The target is Rnk, an RNA polymerase-binding protein from Cytophagales. Its site combines loops, strands and helices, with hydrophobic side chains lying among polar ones.

Target sequence: MNTLIISRLDYQRLQQWIGRAKTDFNFSNNQTNEILRTVNEATLLDPADMPADVVTMNSRVRLTYPESNHTLEVQLVYPELANIEKKRISIFAPLAVAILGCRQGTLTKMNTPNGTVTIKIEEVIYQPEAAGHMAL

Starting nanobody sequence: QVQLAESGGGLVQPGGSLRLSCSASGGFSGADGVGWYRQAPGKQRELVASIEFLVPDSTNYADSVKGRFTISRDNVEKRVYLEMNNLKPEDTAVYYCNARVDGADYWGQGTQVTVSS

Numbering runs sequentially along each chain, not by an antibody scheme. Every structure and binding outcome here is computed, not measured. Each substitution is made in the parent sequence, the best nanobody so far, whose binding loops are CDR1, CDR2 and CDR3.

## Trial 1: Asp102

What does tryptophan in place of Asp102 do in CDR3?

Prediction: The variant is predicted to bind worse. Aspartate only grazes target Phe27, Pro79, Ser90 and Phe92. An aromatic ring might seem suited to these neighbours, but no reliable complex emerges to explain the loss.

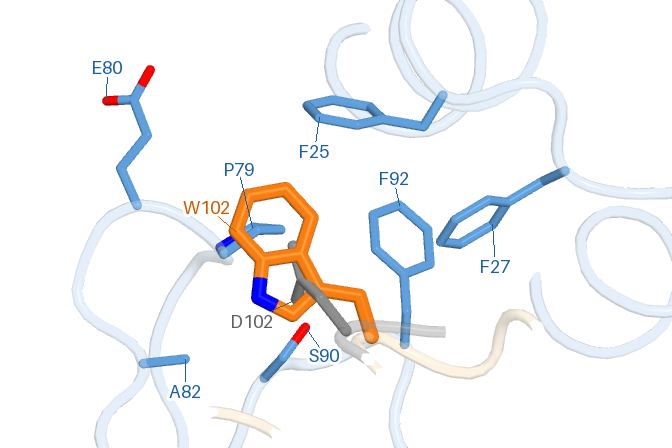
Tryptophan (orange) in place of Asp102 (gray), near target Phe27, Pro79 and Phe92 (blue). These views use one predicted model apiece and draw its polar contacts as dashes; some don't hold up in repeat predictions, and the text doesn't count them.

## Trial 2: Gly103

How does methionine in place of Gly103 fare, one step along CDR3?

Prediction: Predicted binding is weaker. Glycine's backbone hydrogen-bonds to target Gln31, whereas the variant's placement is uncertain. A long side chain may not fit.

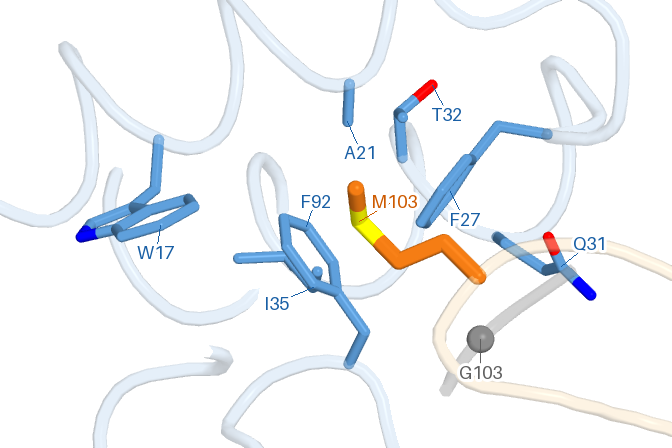
Methionine in place of Gly103, overlaid on the earlier pose near target Phe27, Gln31 and Phe92.

## Trial 3: Ala104

What about valine in place of Ala104, also in CDR3?

Prediction: This design is predicted to bind worse. Alanine rests against target Asn26 and Phe27. Valine leaves the docking unresolved, perhaps because it branches so near the backbone.

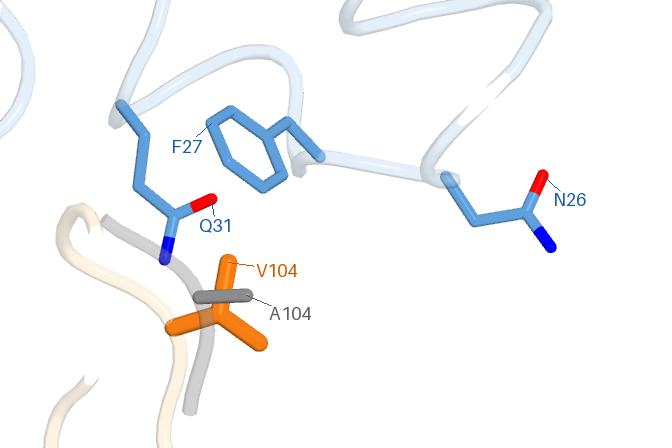
Valine in place of Ala104, beside target Asn26, Phe27 and Gln31.

## Trial 4: Asp102

Does glycine in place of Asp102 matter?

Prediction: Predicted binding is about the same, and the parent sequence stays. Glycine still brushes target Phe27, Ser90 and Phe92, though not Pro79, suggesting that aspartate contributes little at this stage.

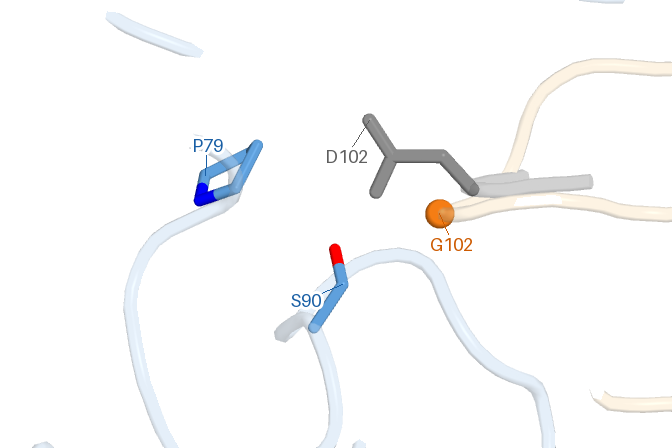
Glycine in place of Asp102, near target Pro79 and Ser90.

## Trial 5: Gly103

What follows from glutamate in place of Gly103?

Prediction: The nanobody is predicted to bind worse. Without a dependable pose, the backbone bond to target Gln31 cannot be confirmed. As with methionine, length may be the difficulty.

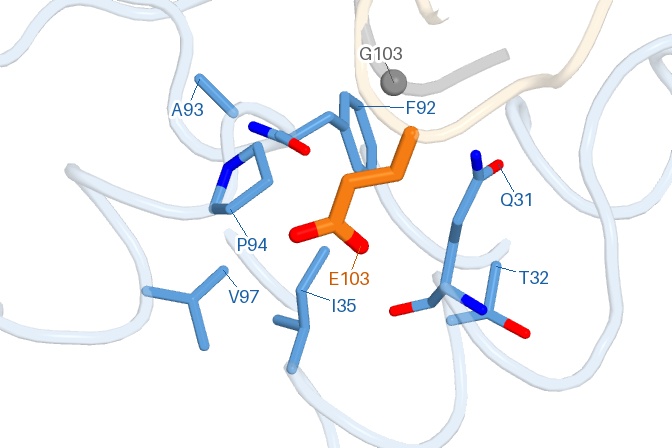
Glutamate in place of Gly103, overlaid on the earlier pose near target Gln31, Ile35 and Phe92.

## Trial 6: Ser50

How does CDR2 respond to leucine in place of Ser50?

Prediction: Predicted binding is far weaker. Serine hydrogen-bonds to target Asn114, which leucine's larger, nonpolar side chain cannot do. That may be why the variant finds no convincing position.

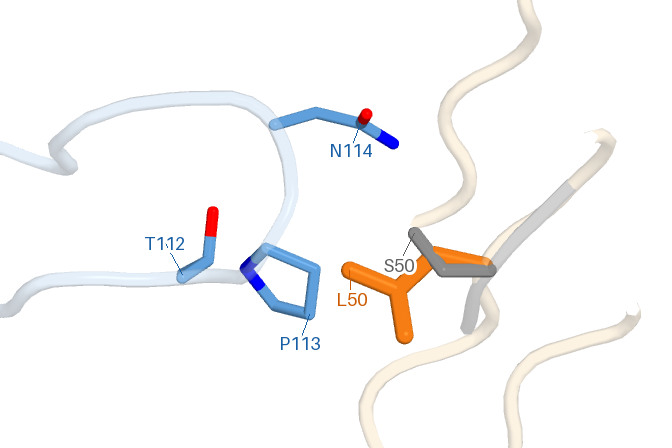
Leucine in place of Ser50, overlaid on the earlier pose near target Thr112, Pro113 and Asn114.

## Trial 7: Leu54

What happens with isoleucine in place of Leu54 in CDR2?

Prediction: It is predicted to bind far worse. Leucine lies against target Ile84 and Leu95 while its backbone hydrogen-bonds to target Tyr65. Its isomer yields no trustworthy complex, suggesting that shape matters beyond hydrophobicity.

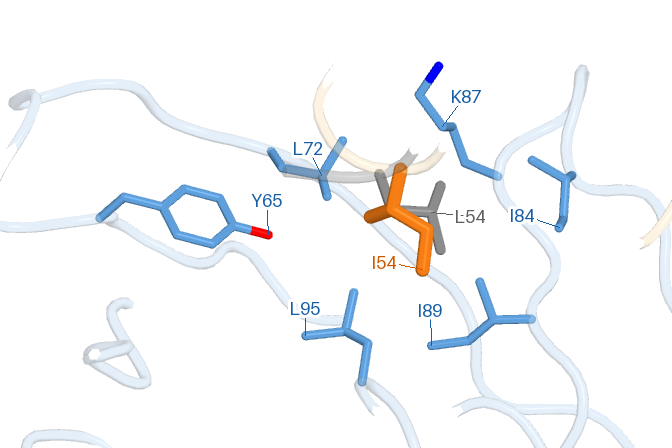
Isoleucine in place of Leu54, overlaid on the earlier pose near target Tyr65, Ile84 and Leu95.

## Trial 8: Gly103

How does serine in place of Gly103 compare?

Prediction: Predicted binding is stronger, and Ser103 joins the parent sequence. Where glycine's backbone bonded to target Gln31, serine hydrogen-bonds to the backbone of target Phe92. A small polar group plausibly fits where longer ones do not.

Elsewhere, binder Asp32 and Phe53 gain contact with target Pro94 and Ile84 respectively, and binder Leu54 trades target Ile84 for Met110. Binder Glu52 and Ala104 lose their respective packing against target Thr112 and Asn26.

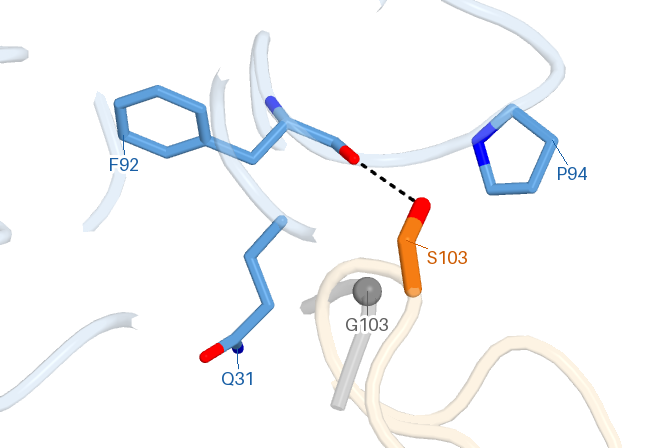
Serine in place of Gly103 near target Gln31, Phe92 and Pro94, with the old binder overlaid on the new pose.

## Trial 9: Asp102

With Ser103 present, what does tryptophan in place of Asp102 do?

Prediction: The variant is predicted to bind worse. Aspartate now touches target Phe27 and Phe92 and hydrogen-bonds to target Ser90 and, through its own backbone, Gln31. Tryptophan may disrupt this network, though its position is unclear.

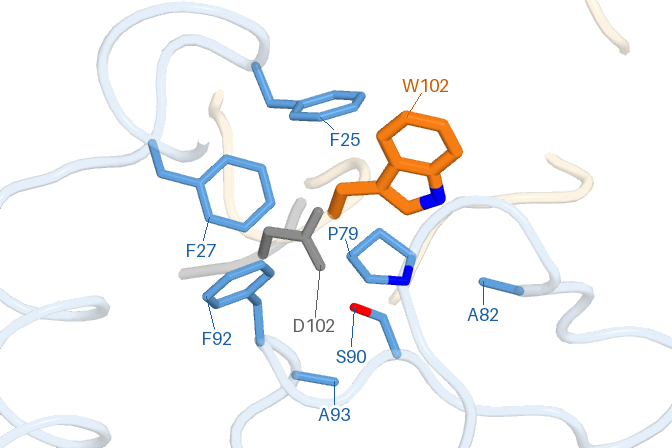
Tryptophan in place of Asp102, near target Phe27, Ser90 and Phe92.

## Trial 10: Asp102

And phenylalanine in place of Asp102?

Prediction: Predicted binding is much weaker, with no reliable docking. This ring cannot reproduce aspartate's hydrogen bond to target Ser90, although that alone may not explain the loss.

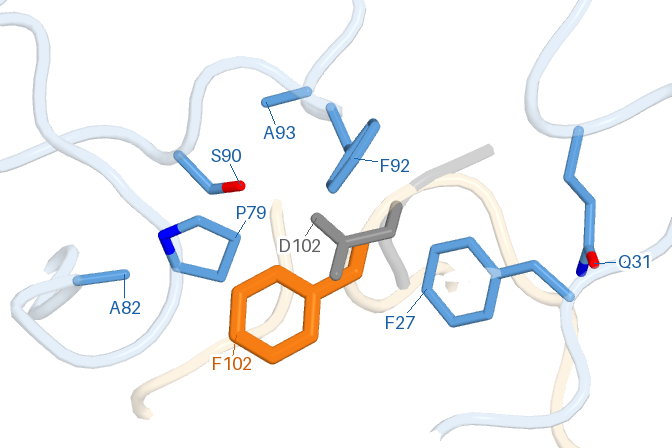
Phenylalanine in place of Asp102, near target Phe27, Ser90 and Phe92.

## Trial 11: Asp57

What comes of tyrosine in place of Asp57 in CDR2?

Prediction: This nanobody is predicted to bind far worse. Aspartate hydrogen-bonds to target His70, while tyrosine leaves the complex ill defined. A short carboxylate may suit that histidine better than a bulky ring.

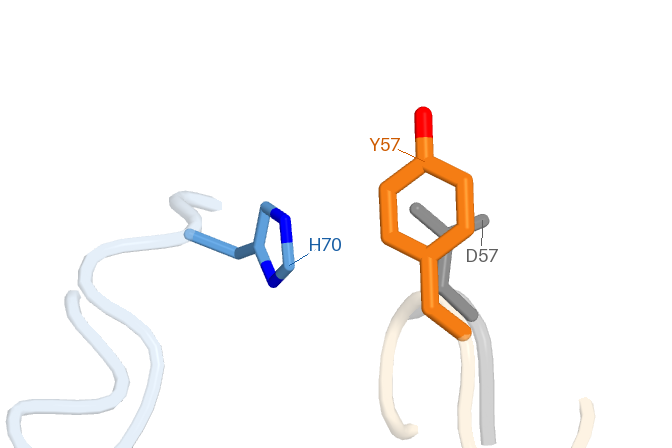
Tyrosine in place of Asp57, beside target His70.

## Trial 12: Gly30

How does arginine in place of Gly30 fare in CDR1?

Prediction: It is predicted to bind better, and Arg30 is carried forward. Glycine has no stable contact, whereas arginine hydrogen-bonds to the backbone of target Pro79, probably helped by its reach. Meanwhile, target Glu85 loses its salt bridge with binder Lys78 and meets binder Arg73.

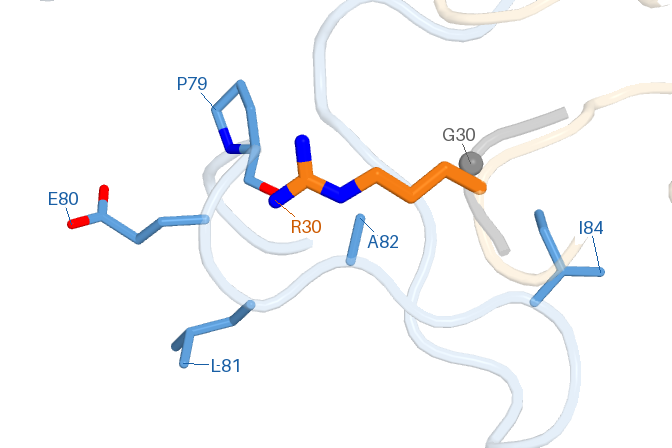
Arginine in place of Gly30, near target Pro79, Glu80 and Ile84.

## Trial 13: Leu54

What does tyrosine in place of Leu54 change?

Prediction: Predicted binding is far weaker. Tyrosine keeps the backbone bond to target Tyr65 and the packing against Ile84 and Leu95, but loses target Met110. Other contacts shift: binder Val55 leaves target Tyr65, for example, and binder Asp32 meets target Ala93. The ring may displace its neighbours, but these exchanges do not clearly explain so large a loss.

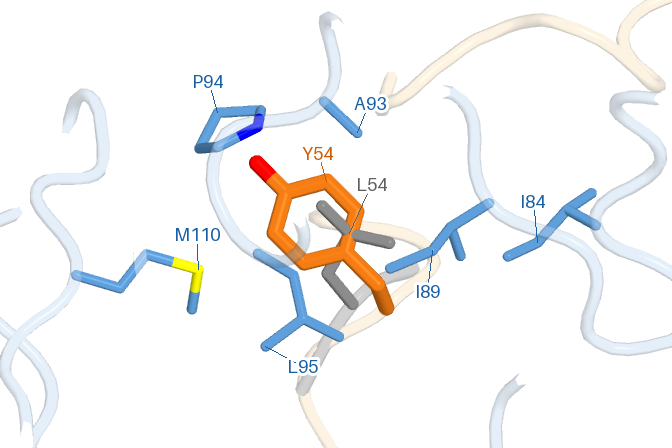
Tyrosine in place of Leu54, near target Ile84, Leu95 and Met110.

## Trial 14: Arg100

What about tyrosine in place of Arg100 in CDR3?

Prediction: The design is predicted to bind much worse. Arginine lies against target Pro113. Although aromatic rings often stack on proline, this variant cannot be placed with confidence, and the cause remains open.

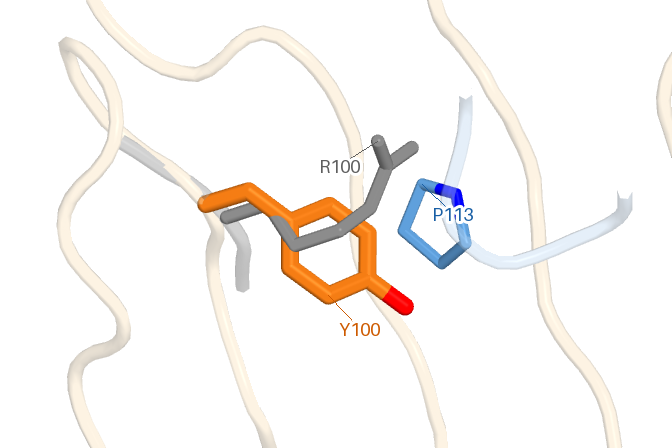
Tyrosine in place of Arg100, beside target Pro113.

## Trial 15: Asp102

How does tryptophan in place of Asp102 fare in the current parent sequence?

Prediction: Predicted binding is stronger, so Trp102 is kept. Aspartate's hydrogen bonds give way to broad packing against target Phe27, Pro79, Ser90, Phe92 and Ala93, a largely nonpolar patch suited to an indole ring. Binder Val55 gains target Val117, while binder Ser103 loses its bond to target Phe92 and binder Arg73 its packing against target Glu85.

Only Arg30 distinguishes this variant from that of trial 9. Its hold on target Pro79 may steady a pose that accommodates tryptophan.

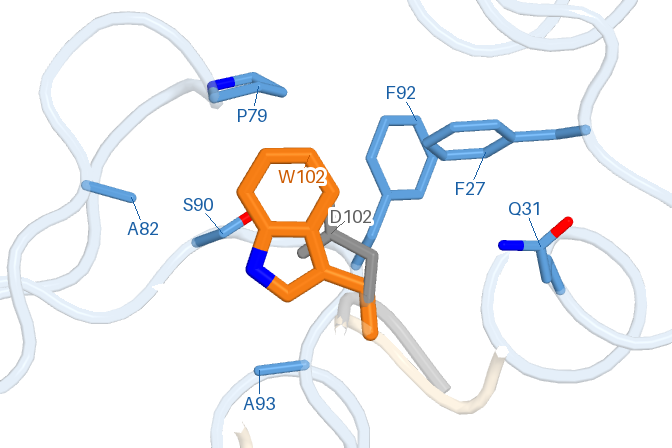
Tryptophan in place of Asp102, near target Phe27, Pro79, Phe92 and Ala93.

## Trial 16: Ala104

Does leucine in place of Ala104 make a difference?

Prediction: Predicted binding is essentially unchanged, and alanine stays. Leucine retains contact with target Gln31 and adds Phe27, while binder Trp102 reaches target Phe25. Extra contact brings no evident benefit here.

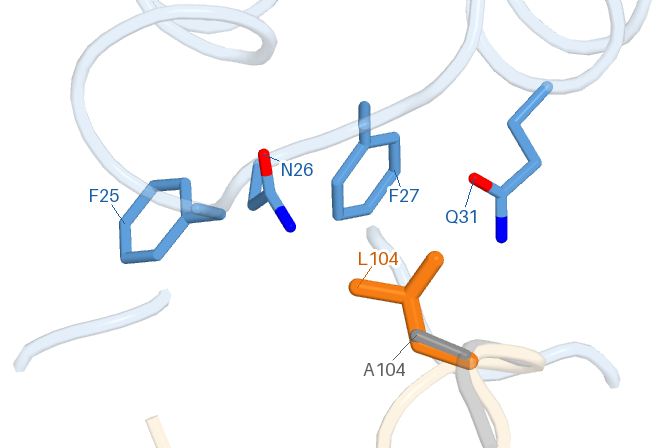
Leucine in place of Ala104, near target Phe25, Phe27 and Gln31.

## Trial 17: Glu52

What happens with glutamine in place of Glu52 in CDR2?

Prediction: The variant is predicted to bind worse. Glutamate skims target Thr112, Pro113 and Asn114, and glutamine only Pro113. Binder Ser50 loses its bond to target Asn114, binder Leu54 trades target Pro94 and Leu95 for Leu72 and Lys87, and binder Phe53 meets target Ile84. Removing the charge may therefore act indirectly, by shifting CDR2.

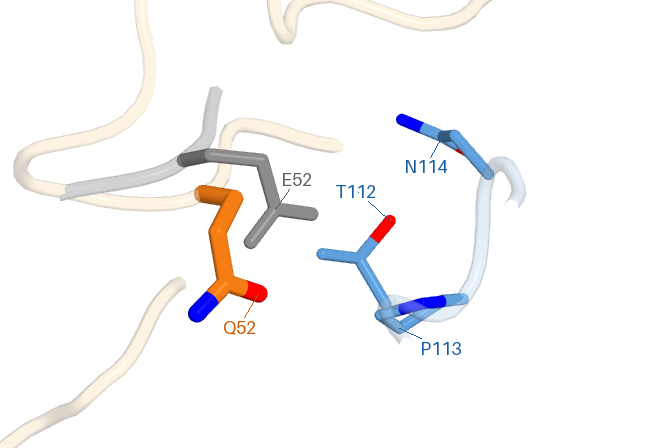
Glutamine in place of Glu52, near target Thr112, Pro113 and Asn114.

## What the predictions favor

The best design, from trial 15, carries Arg30, Trp102 and Ser103. It has a confidently modelled interface and is predicted to bind far better than the starting nanobody.

Final sequence: QVQLAESGGGLVQPGGSLRLSCSASGGFSRADGVGWYRQAPGKQRELVASIEFLVPDSTNYADSVKGRFTISRDNVEKRVYLEMNNLKPEDTAVYYCNARVWSADYWGQGTQVTVSS

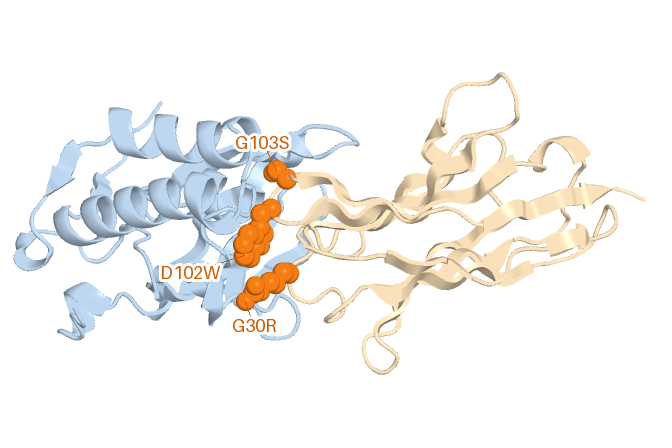
The final complex, with the target pale blue, the binder pale orange and the substituted side chains as orange spheres.

In CDR2, the predictions favor small, polar Ser50 facing target Asn114, and the particular shape of Leu54 against target Ile84, Pro94, Leu95 and Met110. Binder Val55 and Pro56 cover target Tyr65, though neither is varied. Binder Glu52, Asp57 and Arg100 are each preferred to the one alternative tried. The framework contributes too, with Asn60 bonding to target Asn114 and Arg73 forming a salt bridge with target Glu85.

Around target Pro79 and Phe92, the predictions favor a long hydrogen-bond donor at binder position 30, a small polar residue at 103, and tryptophan at 102, provided Arg30 is present. They disfavor long side chains at 103, valine at 104, leucine at 50, glutamine at 52, isoleucine at 54, and tyrosine at 54, 57 or 100.